# Reading a nanobody interface on a Caenorhabditis DUF38 protein

The surface this nanobody covers on its target, a DUF38 domain-containing protein from Caenorhabditis, brings together loops, short stretches of helix and strands. It offers exposed aromatic rings, charged side chains and backbone available for hydrogen bonding.

Target sequence: MARLIDMKQLRGIWIRKTTEYSDNEDGKHLTLDEIVELDVFNHIQVLSIRDFKVTVPLETFLHIPDLTVTISTITIEDVLLIKENMMTSPTAKSRRVYYDSIKDADTLHNTLGHANPDFNEESWYFKLPGLDQILQISWKWHDTCFSFTWNKTSCIYNNAVVY

Starting nanobody (VHH): EVQLLESGGGLVQPGGSLRLSCAASGRVDSIYRGAWFRQAPGKERELVSEISPDDTTMYADSVKGRFTISRDNSKNTLYLQMNSLKPEDTAVYYCNALLLIEGRLYNYWGQGTLVTVSS

Structure prediction before any mutation:
Amino acid sequence: MARLIDMKQLRGIWIRKTTEYSDNEDGKHLTLDEIVELDVFNHIQVLSIRDFKVTVPLETFLHIPDLTVTISTITIEDVLLIKENMMTSPTAKSRRVYYDSIKDADTLHNTLGHANPDFNEESWYFKLPGLDQILQISWKWHDTCFSFTWNKTSCIYNNAVVY
Amino acid sequence: EVQLLESGGGLVQPGGSLRLSCAASGRVDSIYRGAWFRQAPGKERELVSEISPDDTTMYADSVKGRFTISRDNSKNTLYLQMNSLKPEDTAVYYCNALLLIEGRLYNYWGQGTLVTVSS
Repeated sequence: MARLIDMKQLRGIWIRKTTEYSDNEDGKHLTLDEIVELDVFNHIQVLSIRDFKVTVPLETFLHIPDLTVTISTITIEDVLLIKENMMTSPTAKSRRVYYDSIKDADTLHNTLGHANPDFNEESWYFKLPGLDQILQISWKWHDTCFSFTWNKTSCIYNNAVVY
Repeated sequence: EVQLLESGGGLVQPGGSLRLSCAASGRVDSIYRGAWFRQAPGKERELVSEISPDDTTMYADSVKGRFTISRDNSKNTLYLQMNSLKPEDTAVYYCNALLLIEGRLYNYWGQGTLVTVSS
């Protein structure tokens, strides 16, 4: 797979795969393994990997405030890992995880609790004690995406279940 | 190869009815969640209806009372019954489904089927 990497951005890295596979081209590209070893990786504010599926552990990216990644299979353990990171990290701002498949989706409600349905997604809300902030975990199954974002309490509709 | 195959679109007069079908082909254990979207010319794709694993259904306000979504897992097929059709229902209709395949859920889209409501 070919990847385009912009390593000159001080604030972020967008990793894109070209959609055109060059016939008979075997050029070398920076791998994700090589990118994570760069010193700049420890300081970036935004990482977006949409064109290919990462195989490194999600923990590798959780220091990055604004994270979008694509993985092959998302599990409930992955969701809980990111939830815990959002709830405990002083710098985490958002996570968006795209996936091809979900393993054991039936346990999602047992683990996260009562989902708050909306016409295009299901959401779970978790209040951070001592702050006017609520973590929203949103499952947009039509888009094969989980998102993890902070909201102010006032932006949540009155009948929402909040944990 | 798994795919969603839509059928049942066509030309119909205002006040008429159509039934759209969306069959999952290949090795599919069930339709876990199903939905219909539509896209009218020059407009964004919009959610029309969805059905949850427990058969709970939801509808866009514009179609509520006229459209009915259903699922038959013995045939791995999703349906949209469209009654009292109006010219504003003219759109390409897309099937969307979360399919259970060997213990995992995968999301698929159909190619779309055109519905034209015109006299």

Numbering runs sequentially along each chain and follows no antibody scheme. All structures and binding outcomes here are computational estimates, and none has been measured.

Initially, the binder's CDR1 meets target E122 and W141, while CDR2 and the framework cover target F119 and H142. CDR3 reaches across target W139, W141 and H142 and runs alongside target S101 and I102. Each candidate is made from, and compared with, the best design so far, called the reference.

## Y32R/L105H

Binder Y32 in CDR1 grazes target A105 and D106. Binder L105 in CDR3 packs against target A105 and shares a backbone hydrogen bond with I102. What do arginine and histidine bring?

Prediction: The candidate scores level with the reference, which stays. R32 forms a salt bridge with target D106, and H105 keeps leucine's contacts while adding target D104. Binder R104 loses its packing against target S101, so gains and losses may cancel.

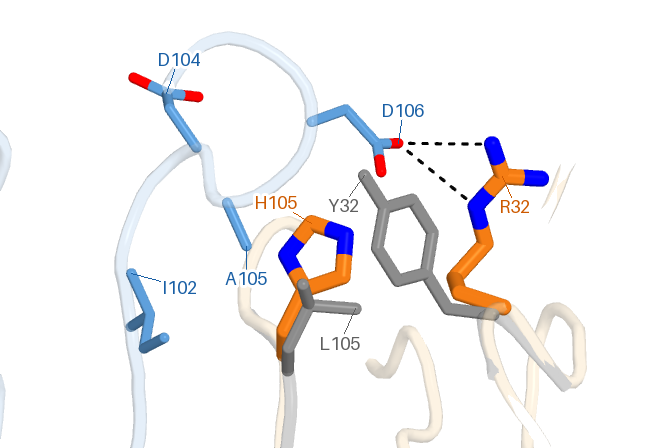
Y32R/L105H near target I102, D104, A105 and D106, with old side chains gray, new ones orange and target residues blue. Each close-up shows one of several predicted models, with close polar atoms joined by dashes; the description keeps to bonds found in a majority of the models.

## R33Q

In CDR1, binder R33 forms a salt bridge with target E122 and rests against W141. Can glutamine take its place?

Prediction: The modelled interface deteriorates sharply, and no reliable binding pose emerges. Glutamine can hydrogen-bond but is neutral, which suggests that pairing a positive charge with target E122 matters.

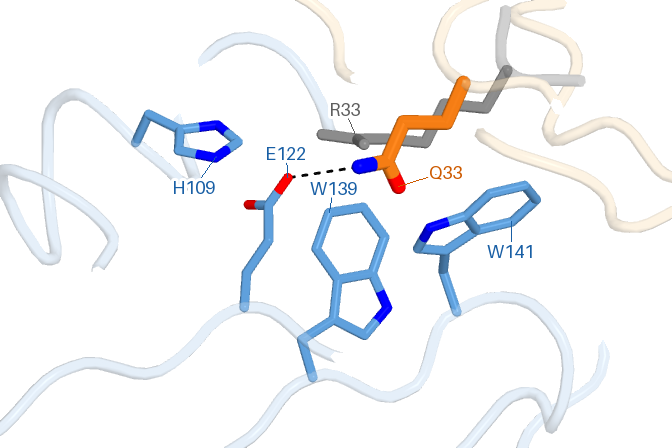
R33Q with target E122, W139 and W141.

## G103L/Y106R

Within the binder's CDR3, G103 brushes target I102, K103 and D104, and Y106 packs against target S101. What follows from leucine and arginine here?

Prediction: This candidate scores below the reference. Both new residues keep similar contacts, but binder R104 stops packing against target S101. Lost glycine flexibility or added positive charge could disturb the loop; the pair cannot tell us which.

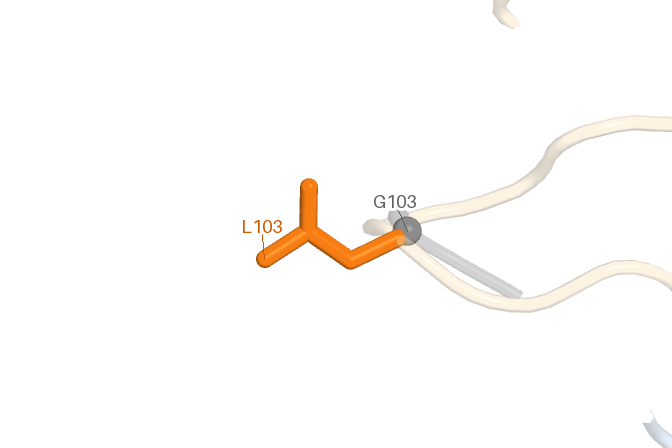
G103L, with no target residue close enough to be drawn.

## R33Q/M58A

Binder M58 in CDR2 lies against target F119. What happens if it shrinks to alanine while binder R33, the partner of target E122, becomes glutamine?

Prediction: Predicted affinity is much lower, and the complex cannot be modelled with confidence. R33Q does this alone, so we learn little about M58A.

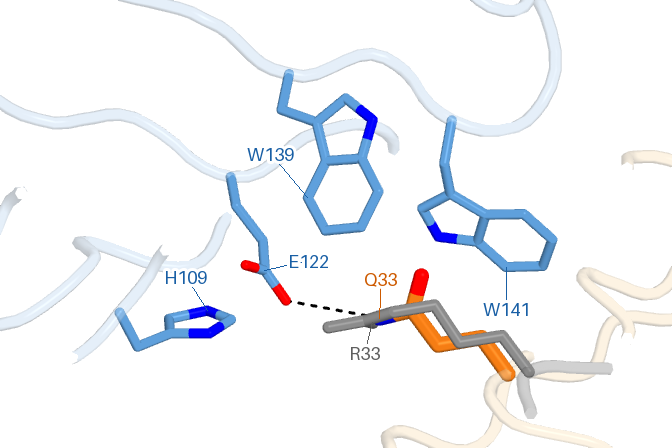
R33Q with target H109, E122, W139 and W141.

## Y106V

Does binder Y106 need its aromatic ring against target S101, or will valine do?

Prediction: The modelled interface holds steady, and the reference is retained. Valine only skims target D100 and S101, so the ring's packing probably contributes little.

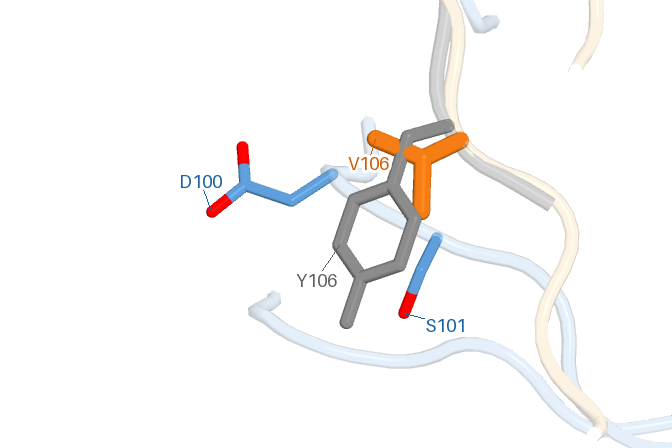
Y106V beside target D100 and S101.

## A35I

Binder A35 in CDR1 sets its methyl group against target W141. How does a larger hydrophobic side chain fare?

Prediction: Isoleucine scores far below the reference and yields no dependable pose. Its branched side chain probably needs more room than the tryptophan leaves.

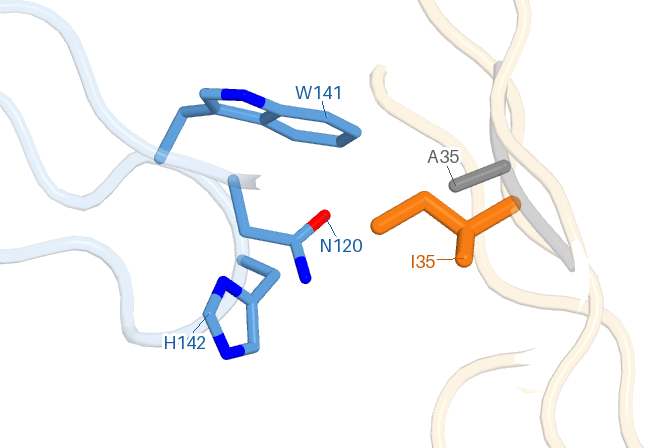
A35I with target N120, W141 and H142.

## R33K

Binder R33 meets target E122 and W141 with a long side chain ending in a flat guanidinium group. How does lysine compare?

Prediction: The modelled interface improves, and R33K becomes the reference. Lysine keeps the salt bridge and the W141 contact, and also packs against target W139. Its slimmer tip may let the hydrocarbon chain settle against both tryptophans while the charge reaches E122.

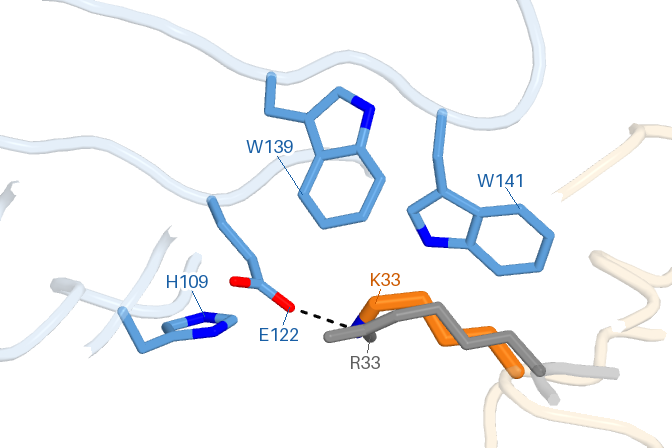
R33K with target E122, W139 and W141.

## K33L/L98Q

Binder K33 pairs with target E122, and both it and binder L98 in CDR3 lie against target W139 and W141. What if the former turns hydrophobic and the latter polar?

Prediction: The candidate falls well below the reference, with no trustworthy pose. Removing the charge and placing an amide against the tryptophans are both plausible costs, but their effects cannot be separated.

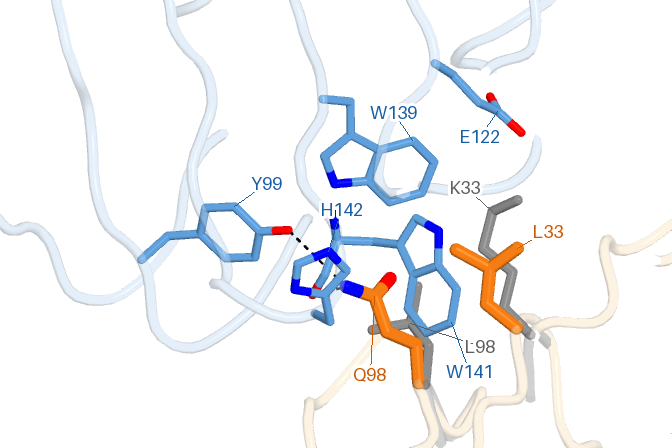
K33L/L98Q with target Y99, E122, W139, W141 and H142.

## M58H

In the current reference, binder M58 touches target D118 and F119. What does a histidine ring change?

Prediction: Predicted affinity is essentially unchanged, so methionine stays. Histidine gives up D118 but still packs against F119, a contact that either side chain seems able to supply.

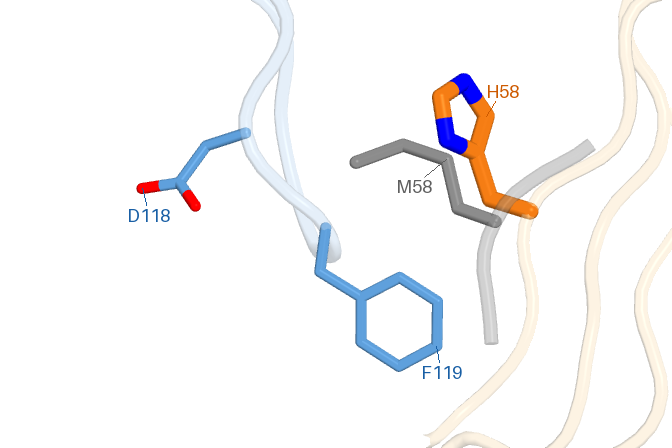
M58H beside target D118 and F119.

## G34D

Binder G34 in CDR1 makes only glancing contact with target W141. What does aspartate do here?

Prediction: The modelled interface deteriorates severely, leaving the binder's placement uncertain. So light a contact does not explain this. Aspartate may bury a charge or strain the backbone that positions binder K33 and A35.

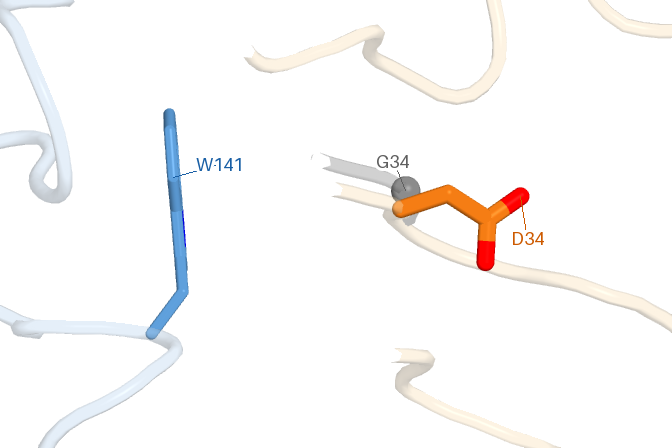
G34D near target W141.

## L98F

Binder L98 nestles against target W139 and W141. How does an aromatic ring suit these aromatic neighbors?

Prediction: Phenylalanine scores far below leucine. It retains both tryptophans and reaches target Y99, while binder E50 gains contact with target F119. However, binder N107 loses its hydrogen bond to the backbone of target H142. The larger ring may shift CDR3, adding contacts at the expense of fit.

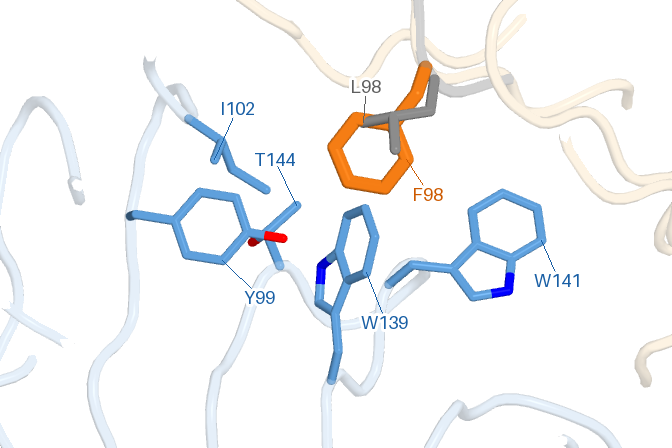
L98F among target Y99, I102, W139, W141 and T144.

## K33Y

Binder K33 spans target W139, W141 and E122. Can tyrosine serve, with a ring for the tryptophans and a hydroxyl for the glutamate?

Prediction: Predicted affinity is far lower, and no convincing pose is found. Like glutamine and leucine, tyrosine lacks the positive charge that target E122 appears to need, and its bulk may add to the cost.

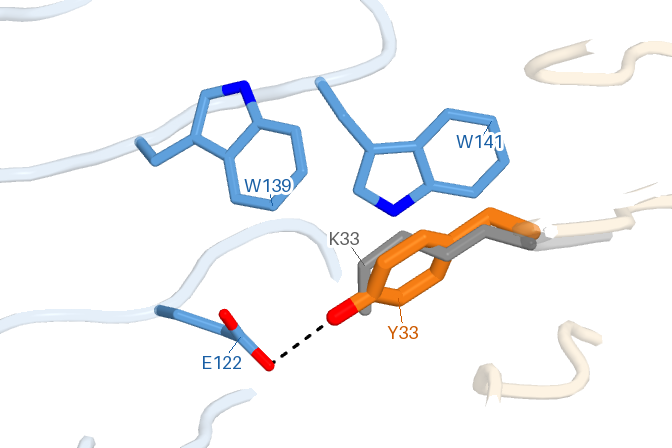
K33Y with target E122, W139 and W141.

## L98R

What if binder L98, against target W139 and W141, becomes arginine, which can stack on aromatic rings?

Prediction: The candidate scores well below the reference, and its binding pose is unresolved. Taken with L98F, this suggests a snug hydrophobic space that suits neither a long charged side chain nor a wide ring.

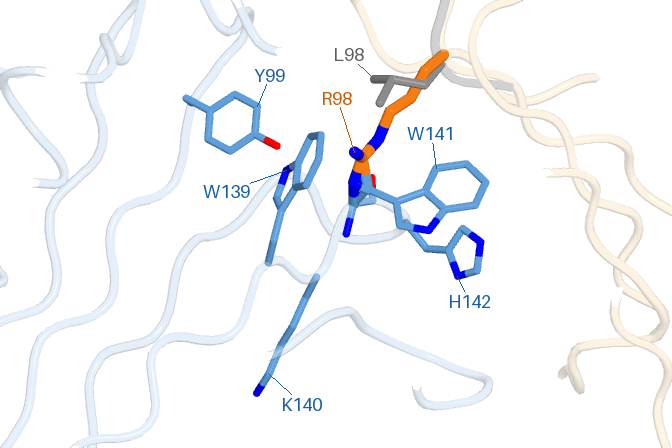
L98R with target Y99, W139, K140, W141 and H142.

## D55G/R104L

Binder D55 in CDR2 has no lasting target contact. Binder R104 in CDR3 hydrogen-bonds to target T73 and packs against S101, close to the positive target K103. What do glycine and leucine change?

Prediction: Predicted affinity is higher, and both mutations join R33K in the reference. L104 gives up the T73 bond but packs against target S101 and K103, and binder Y32 gains a hydrogen bond to target D106. Relief of charge repulsion is a plausible reason. G55 still has no steady contact, but could help indirectly, so neither mutation earns sole credit.

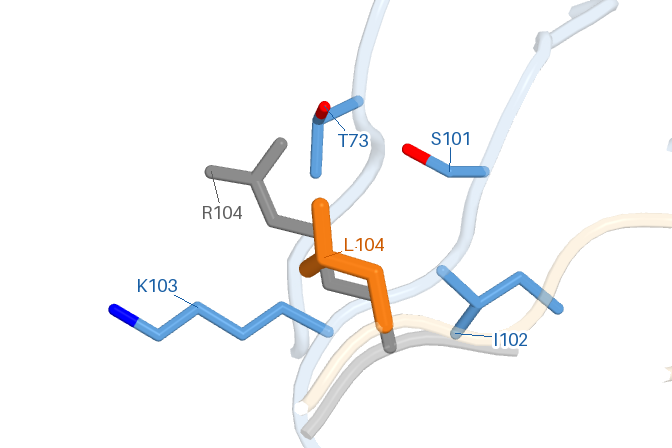
R104L with target T73, S101, I102 and K103.

## Y106H

Binder Y106 still leans on target S101. How does a smaller, more polar ring perform?

Prediction: The two score about equally, and tyrosine stays. Histidine keeps the S101 contact; as with valine, the position appears tolerant.

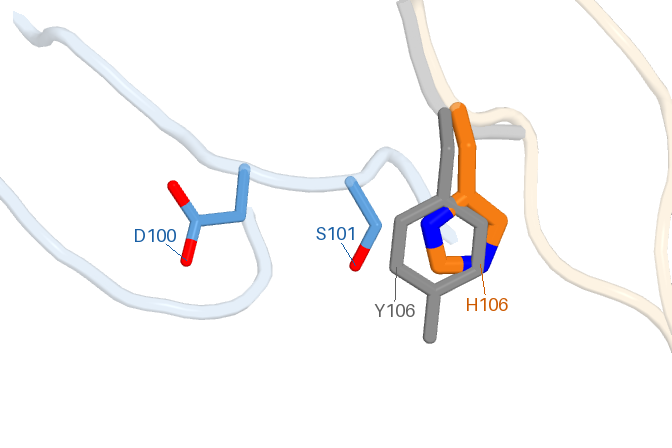
Y106H beside target D100 and S101.

## Y106Q/N107Y

Next to binder Y106, which touches target S101, binder N107 hydrogen-bonds to the backbone of target H142 and packs against T144. What results from glutamine and tyrosine, respectively?

Prediction: The modelled interface deteriorates markedly, and the reference stands. Q106 only brushes target D100 and S101, while Y107 keeps asparagine's contacts and adds packing against target W141 and H142.

Elsewhere, binder N96 loses its W141 packing and H142 hydrogen bond. Binder Y32 trades target D106 for W139, and binder E50 gains a bond to the backbone of target N120. Crowding by Y107 is the likelier cause, given the tolerance at binder position 106, but neither mutation is tested alone.

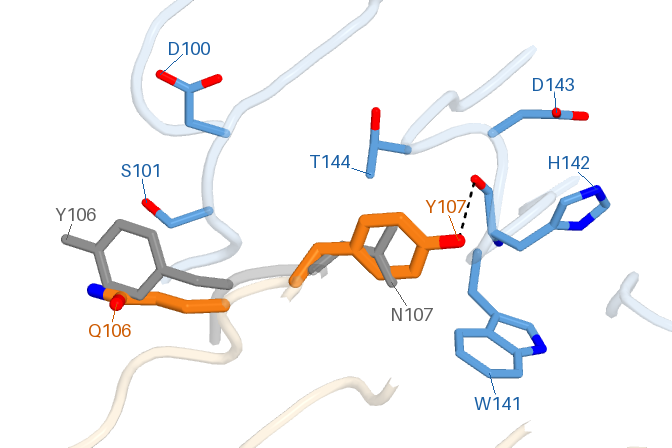
Y106Q/N107Y with target D100, S101, W141, H142 and T144.

## What the target asks of a binder

The best design is R33K/D55G/R104L. It scores far above the starting nanobody, and its interface is modelled with confidence.

Final sequence: EVQLLESGGGLVQPGGSLRLSCAASGRVDSIYKGAWFRQAPGKERELVSEISPDGTTMYADSVKGRFTISRDNSKNTLYLQMNSLKPEDTAVYYCNALLLIEGLLYNYWGQGTLVTVSS

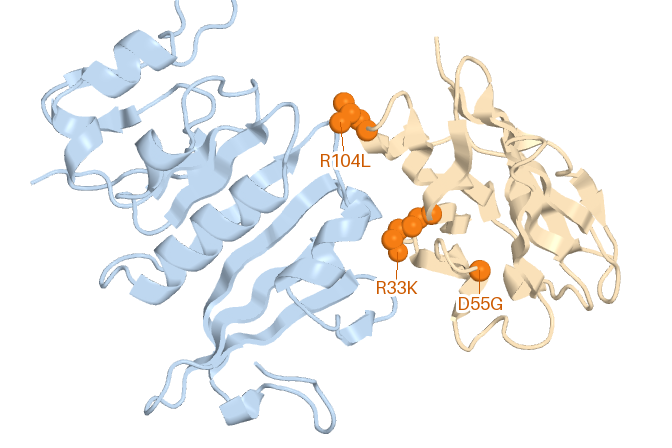
The whole final complex, with the target pale blue, the binder pale orange and side chains that differ from the start as orange spheres.

The predictions favor a close fit around target W139 and W141, with a positive charge for E122. On the binder, that means lysine ahead of arginine at 33, small residues at 34 and 35, and leucine at 98.

Target H142 receives hydrogen bonds from binder E50, N96 and N107, and packing from framework F37 and W109. Binder L47, M58 and A60 cover target F119, and binder L105 pairs with the backbone of target I102. Many of these positions are untested, so their importance is inferred from the models.

Near target K103, the predictions favor leucine at binder 104, at least together with G55. Binder positions 58 and 106 allow some variation. They disfavor a neutral residue at binder 33, aspartate at 34, and extra bulk at 35, 98 and probably 107, even where that bulk creates new contacts.